Interviewer: The target is a carboxymuconolactone decarboxylase family protein from Nonomuraea cypriaca.

Target sequence: MRIPSDIGERTMTEPARGSVDWFGLMAERQFADLWSRTVLSVRERRLLLLGLLVGLGMEEETDVQLDVALRAGELSESELREVVVFLTHYAGWARGARLHDQVEDLIERVEQTRSEVEDPLS

Starting minibinder: MRFDGRDDPEQIRRIARDFLYLVRAIFLRYFPDYDTRRLDREIARAIREITREARTIREVARRARRFFRRLARRRR

Structure prediction before any mutation:
Amino acid sequence: MRIPSDIGERTMTEPARGSVDWFGLMAERQFADLWSRTVLSVRERRLLLLGLLVGLGMEEETDVQLDVALRAGELSESELREVVVFLTHYAGWARGARLHDQVEDLIERVEQTRSEVEDPLS
Amino acid sequence: MRFDGRDDPEQIRRIARDFLYLVRAIFLRYFPDYDTRRLDREIARAIREITREARTIREVARRARRFFRRLARRRR
């Protein structure tokens, strides 16, 4: 399977600020109508997006979506681990291993926050 | 066929959480040294306000964008 290496290099050094700046957030806000549609649930769309991003090797974007999914309560820790198992078989071992590390690092970060402080959101 | 012009309150809450945690992730990429506990308190307050006051998903998106601009301005 080919890896789009030129895309990975460009996103890290050139327009990364453009993709996460004020105008990038505005563009994502215009997609609010997309995420409000109900034929597919928010959760189903998150899983679809995760599969796409992992398959394309977009590690930083994947990390953002995993973080949102877990903190927002869309996907549980056990569900994220199942995603790793499933996608390793289809995205390849290298991407699966990386995704595993991303998921486990995320879970540890979130657990540390919960165990250190009462959850003020409850 | 006319409703009171509001989206489902539970959907409002879910989308507000999604957008505000996305704002969190993006903001920390721009400002990695920002006080995470302070940011989380500000996020929690924003989620509660938006969930209470926004009537549509479009309004949630507008409020989330405004919140992000305010956060970024304070860091300058």

Designer: Every structure here, and every gain, loss or tie in binding, is computed rather than measured.

Interviewer: Does the binder's Ala72Ser variant gain or lose predicted affinity?

Designer: It loses predicted affinity. Ala72, in the binder's third helix, has no stable contact with the target, and the serine variant can't be placed reliably. Serine favors helices less than alanine does, which might matter, but the contacts offer no explanation.

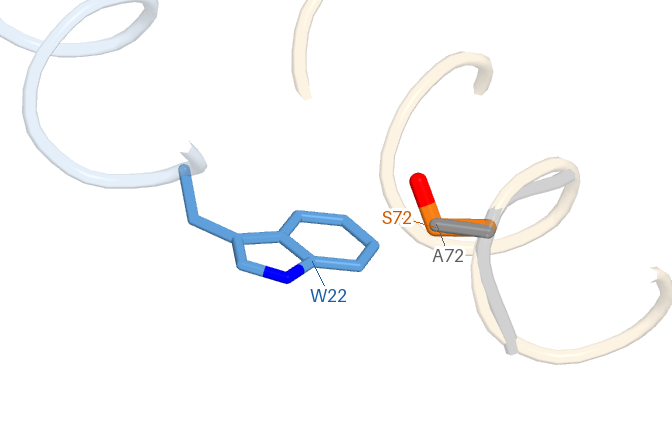
Ala72Ser laid onto the parent's pose near target Trp22, with the old side chain gray, the new one orange and the target blue. Each close-up shows one of several predicted models, with close polar atoms joined by dashes; the discussion ignores those that don't recur across predictions.

Interviewer: Claim: Tyr21Trp with Arg24Asp and Arg29Tyr is predicted to beat the parent. Agree?

Designer: Disagree; it's predicted to bind far worse. In the parent's first helix, Tyr21 lies against target Arg71 and Ala72, Arg24 also leans on Arg71, and Arg29 pairs with target Glu60 while touching Val64. Aspartate might seem a better partner for Arg71, but three contact residues change together and no convincing pose remains, so I can't assign blame.

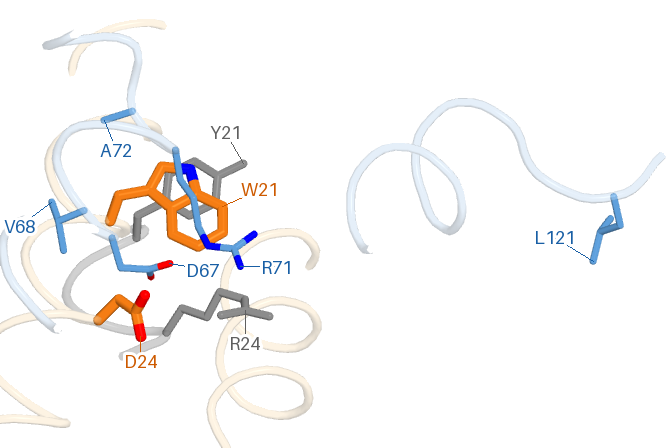
Tyr21Trp and Arg24Asp with target Asp67, Val68, Arg71 and Ala72.

Interviewer: Is the combination of Gln11Glu, Tyr21His and Arg48Leu likely to hurt the interaction?

Designer: Yes, it likely does. Binder Gln11 hydrogen-bonds to the backbone of target Ser36, and glutamate lacks its amide donor. Histidine offers target Arg71 and Ala72 a smaller ring than tyrosine, while Arg48 has no lasting contact. The variant's pose is uncertain, so these are only possible causes.

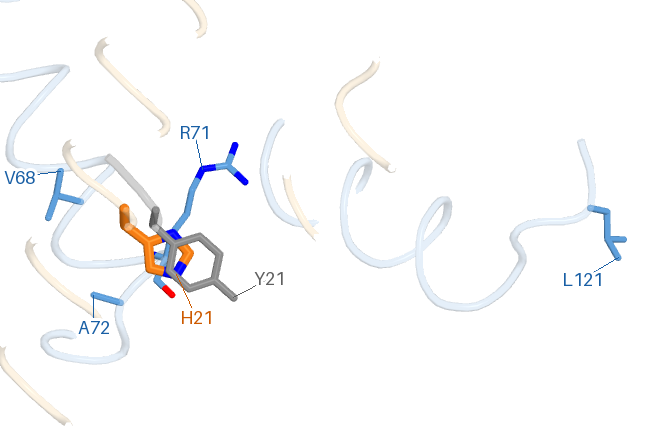
Tyr21His with target Val68, Arg71 and Ala72.

Interviewer: Should Ala25Leu with Arg69Ala and Arg73Ala be avoided?

Designer: Yes, predicted binding drops sharply, leaving no dependable pose. Binder Ala25 only grazes target Val64 and Asp67, and leucine may not fit there. Neither arginine holds a steady contact, though removing both changes the third helix's charge.

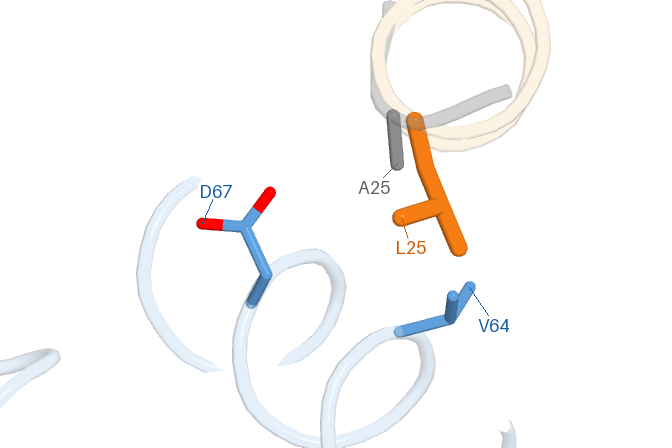
Ala25Leu laid onto the parent's pose beside target Val64 and Asp67.

Interviewer: Tell me whether Arg17Tyr gains or loses affinity in the model.

Designer: It loses a great deal of modelled affinity. Binder Arg17 rests on target Ala72 and hydrogen-bonds to the backbone of Arg71 and Ala72, at the end of a target helix. Arginine's long reach and multiple donors suit exposed carbonyls. I infer that a rigid tyrosine can't substitute, and the variant finds no reliable placement.

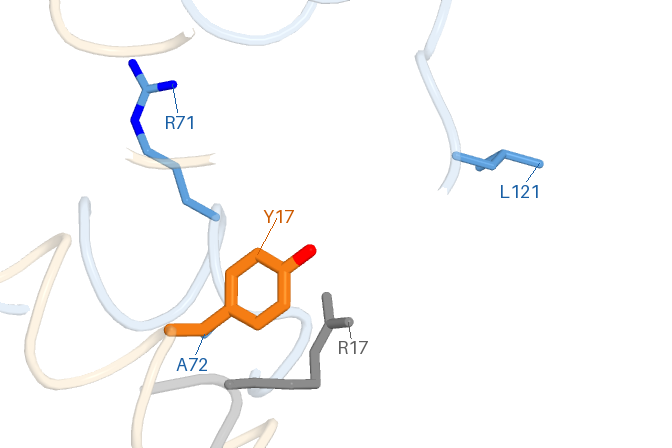
Arg17Tyr with target Arg71, Ala72 and Leu121.

Interviewer: Suppose I say Gln11Ala with Asp18Ser and Ala72Leu makes a better predicted binder.

Designer: I'd disagree; it's predicted to be worse. It removes the side chains that bond to target Ser36 and form a salt bridge with target Arg46, although Asp18 also sits near the like-charged target Glu74. Binder Ala72 has no stable contact to lose. With the pose unresolved, no single mutation can be held responsible.

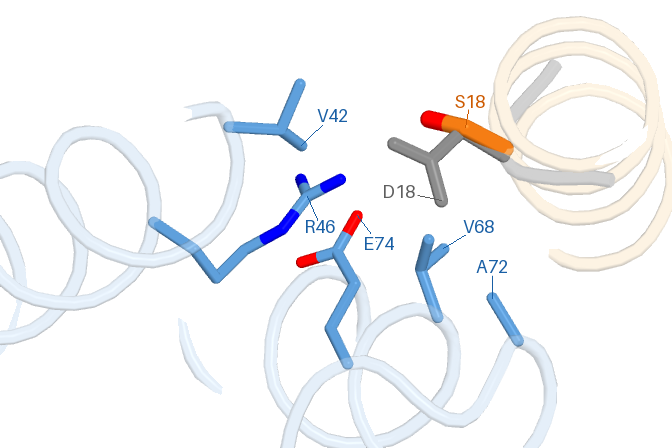
Asp18Ser laid onto the parent's pose near target Val42, Arg46 and Glu74.

Interviewer: Would you expect Leu22Ala to harm binding?

Designer: Yes, the predicted harm is large. Binder Leu22 sits against target Val68, a hydrophobic pairing, and the alanine variant has no trustworthy pose. A methyl group is probably too small to cover that valine.

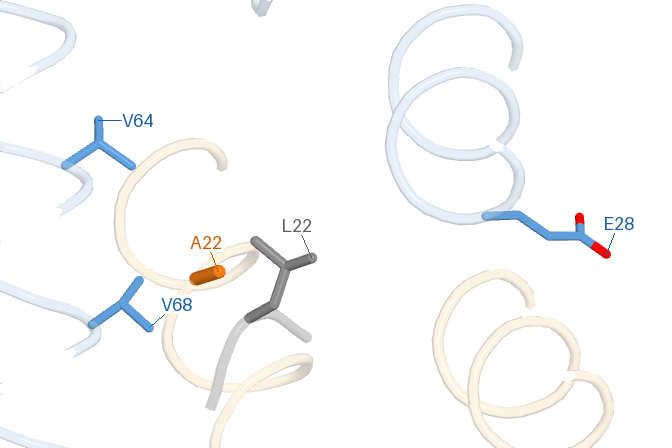
Leu22Ala with target Glu28, Val64 and Val68.

Interviewer: Is the binder mutation Arg29His one to avoid?

Designer: Yes, computed binding falls. The arginine runs along target Val64 and forms a salt bridge with Glu60, whereas the histidine variant can't be positioned with confidence. A short ring may fit here less well than a long, flexible chain.

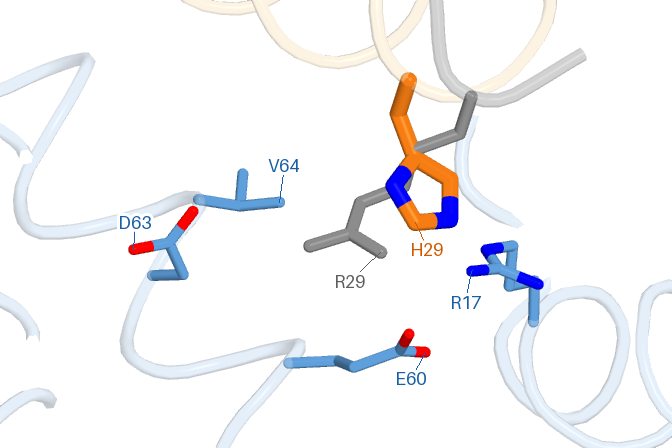
Arg29His with target Glu60, Asp63 and Val64.

Interviewer: Does predicted affinity rise or fall with Tyr30Phe?

Designer: Neither; it's about unchanged. Both rings lie against target Val20, so the binder's hydroxyl seems dispensable. The pose shifts and binder Arg58 loses its salt bridge to target Asp33, with no clear net cost. The starting design remains the parent.

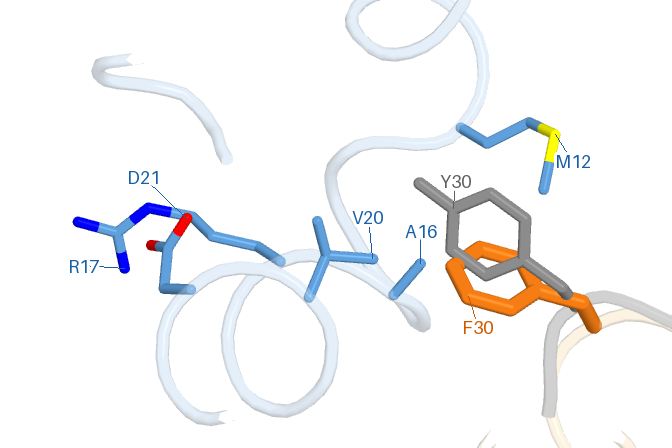
Tyr30Phe with target Arg17, Val20 and Asp21.

Interviewer: Claim: Tyr21Lys with Arg24His and Ala72Ile improves predicted binding. Agree or disagree?

Designer: Disagree; the prediction is much worse, with no settled pose. Both binder residues lying against target Arg71 change, and lysine puts a positive charge where a ring was. Every variant replacing Tyr21 has lost ground, which suggests it matters, but each carries other mutations too.

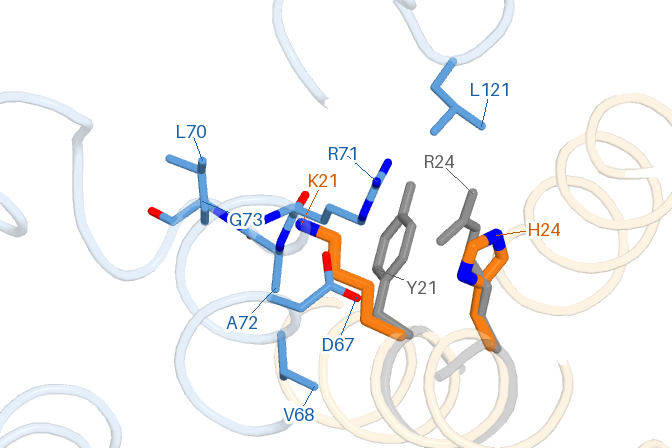
Tyr21Lys and Arg24His laid onto the parent's pose near target Asp67, Arg71 and Ala72.

Interviewer: Are Arg65Ile, Arg69Ile and Arg73Leu together likely to weaken the interaction?

Designer: Yes, severely, by prediction. Binder Arg65 just brushes target Leu25, and the other two make no persistent contact, so lost contacts hardly explain the missing pose. Swapping three charges for greasy side chains may alter how the third helix presents itself.

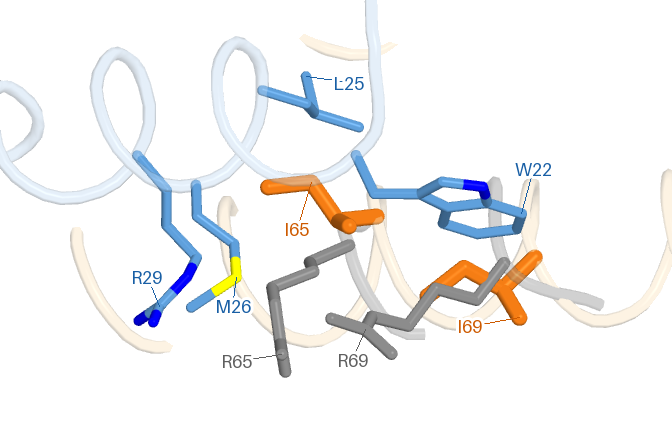
Arg65Ile and Arg69Ile laid onto the parent's pose near target Trp22, Leu25 and Arg29.

Interviewer: Should Arg65Phe on its own be avoided?

Designer: On this parent, yes; predicted binding drops. It gives up only that faint touch on target Leu25, yet no clear pose emerges. The contacts don't tell us why.

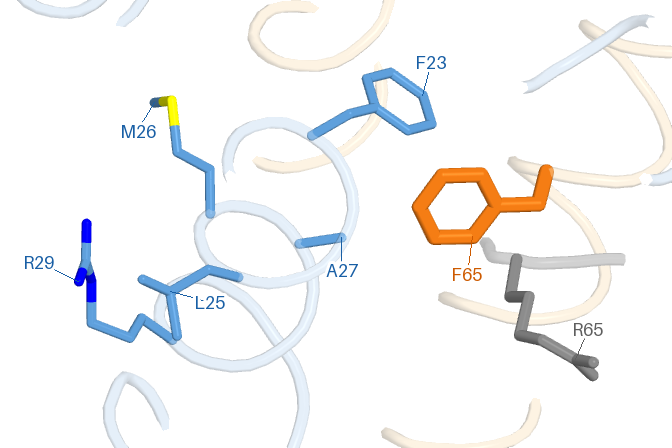
Arg65Phe with target Phe23, Leu25 and Met26.

Interviewer: Tell me which way Arg37Asp moves predicted affinity.

Designer: Neither way to speak of. Arg37, in the binder's second helix, rests against target Val117. Aspartate loses that contact and the pose shifts, so the contact seems to contribute little.

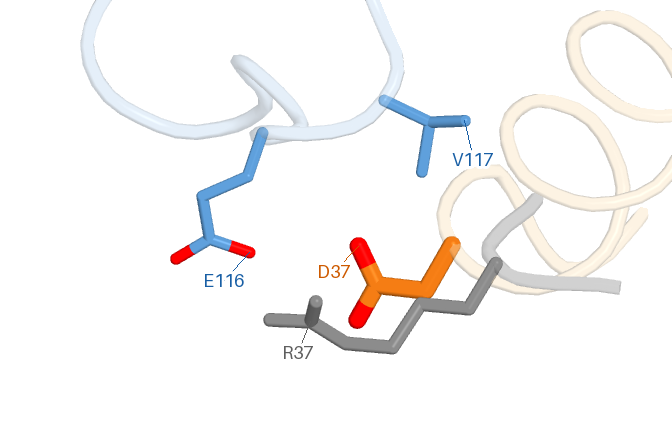
Arg37Asp with target Glu116 and Val117.

Interviewer: Claim: Leu22Trp with Arg29Met and Phe68His outdoes the parent in the model. Agree?

Designer: Disagree; predicted binding is about equal, so the parent stays. In a shifted pose, binder Trp22 still covers target Val68, consistent with a need for hydrophobic bulk. Met29 loses the bridge to target Glu60 and only skims Val64, and His68 gives up slight contacts with target Val20 and Asp21. The salt bridge therefore looks nonessential, though gains and losses could be cancelling.

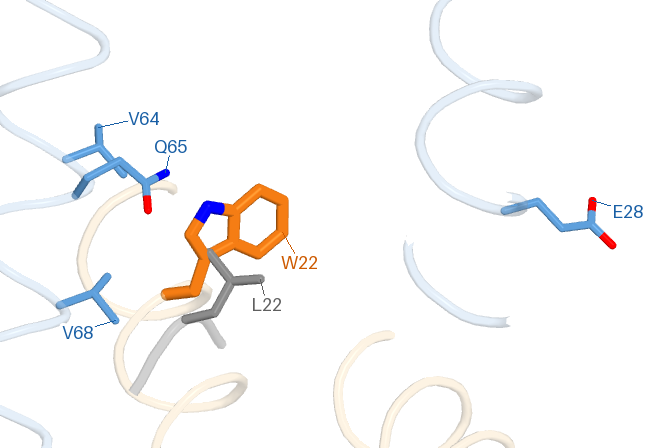
Leu22Trp with target Val64, Gln65 and Val68.

Interviewer: Is Ala61Ile likely to hurt the interaction?

Designer: No, it's predicted to help. Ala61, in the binder's third helix, scarcely reaches target Ala32, whereas isoleucine nestles against Ala27, Phe31 and Ala32. The pose adjusts, and binder Phe19 gains contact with target Trp35. The larger side chain probably fills unused space over a hydrophobic patch. This variant becomes the parent.

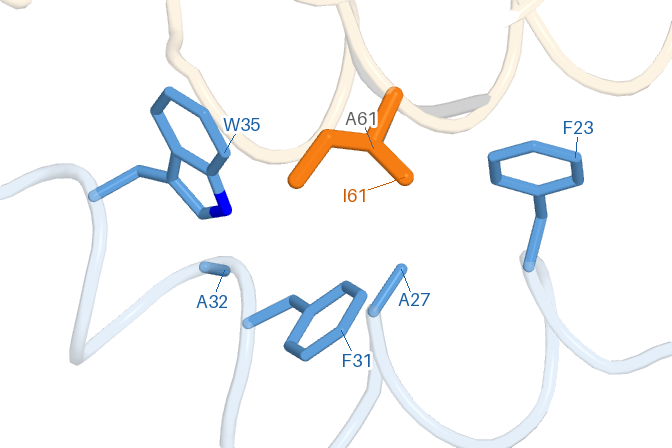
Ala61Ile, with the old binder laid onto the new pose, near target Ala27, Phe31, Ala32 and Trp35.

Interviewer: Should Asp18Ser with Arg52Gln and Arg65Phe be avoided?

Designer: No, the set boosts predicted binding and is carried forward. Binder Ser18 gives up the bridge to target Arg46, but replaces a likely repulsion from Glu74 with a hydrogen bond to it. Position 65 goes from an arginine against target Gly24 to a ring against Phe23, Glu28 and Phe31. Position 52 has no steady contact either way.

As the pose moves, binder Arg69 gains a salt bridge with target Glu28, binder Tyr30 and Arg58 settle against target Val20 and Asp33 respectively, and binder Tyr21 leaves target Val68. Asp18Ser and Arg65Phe both appeared in weaker predicted binders earlier. Ile61 may have prepared a setting that suits them, but their shares can't be separated.

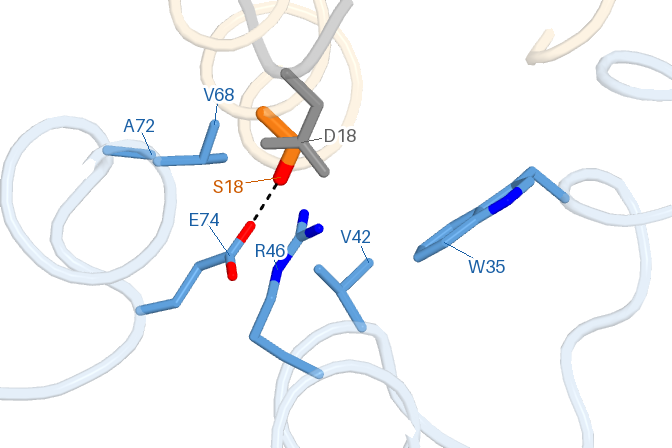
Asp18Ser with target Val42, Arg46 and Glu74.

Interviewer: Does Arg14Glu with Tyr30Arg and Arg62Leu gain or lose predicted affinity?

Designer: It gains predicted affinity and becomes the parent. Binder Arg62 hardly meets target Glu28, while leucine lies against both Glu28 and Ala32. Glu14 adds a light touch on target Val42, and Arg30 abandons tyrosine's contacts with target Gly18 and Val20. The pose shifts again: binder Arg58 packs less on target Asp33, gains a backbone hydrogen bond with Ser36 and nears the like-charged target Arg29. Leucine plausibly extends the hydrophobic face, but no variant isolates it.

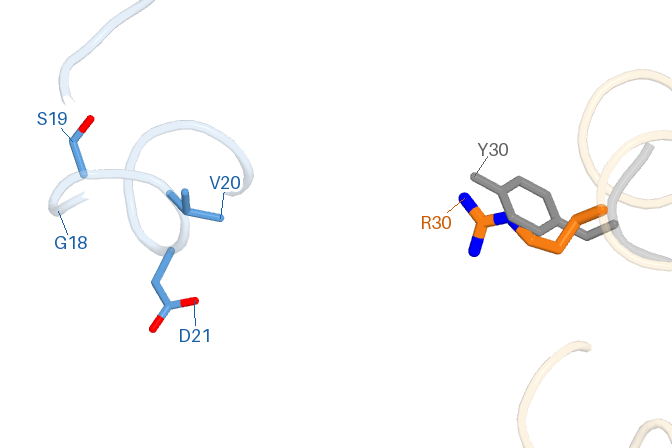
Tyr30Arg with target Gly18, Ser19, Val20 and Asp21.

Interviewer: Which design comes out best overall?

Designer: That last one, predicted to bind far better than the start, with a confidently modelled interface. It carries Ala61Ile, then Asp18Ser, Arg52Gln and Arg65Phe, then Arg14Glu, Tyr30Arg and Arg62Leu.

Final sequence: MRFDGRDDPEQIREIARSFLYLVRAIFLRRFPDYDTRRLDREIARAIREITQEARTIREVILRAFRFFRRLARRRR

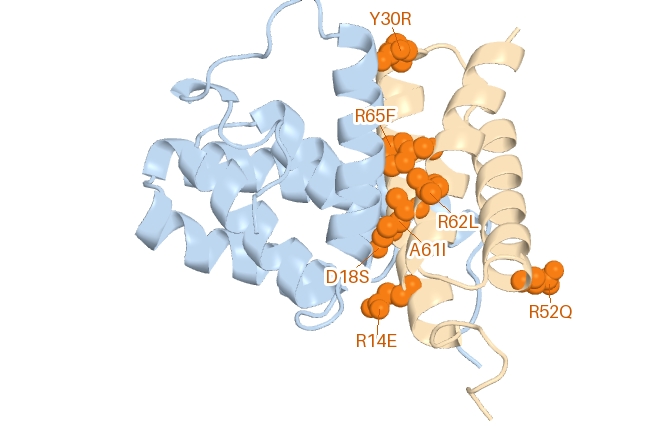
The whole final complex, with the target pale blue, the binder pale orange and side chains that differ from the start as orange spheres.

Interviewer: So what does this target want from a binder?

Designer: The predictions favor two helices sharing the interface. On the binder's first helix, they favor arginine at 17 for the backbone of target Arg71 and Ala72, probably tyrosine at 21 against the same pair, and a bulky hydrophobic residue at 22 over Val68. Binder Ile15 and Phe19 cover target Val42 and Trp35, Ser18 suits target Glu74 in the final setting, and a long, flexible chain at 29 lies by target Val64.

On the third helix, they favor hydrophobic side chains at 61, 62 and 65 against the target helix bearing Glu28, Phe31, Ala32 and Trp35, with only Ile61 supported on its own. Binder Arg58 and Arg69 flank them, pairing with target Asp33 and Glu28. The contacts made by binder positions 30 and 37 look dispensable.

The predictions argue against tyrosine at 17, alanine at 22, histidine at 29, serine at 72, and the combinations that replace Tyr21 or strip both Arg69 and Arg73. They also disfavor phenylalanine at 65 as a lone change to the starting design, so its value seems to depend on the rest of the binder.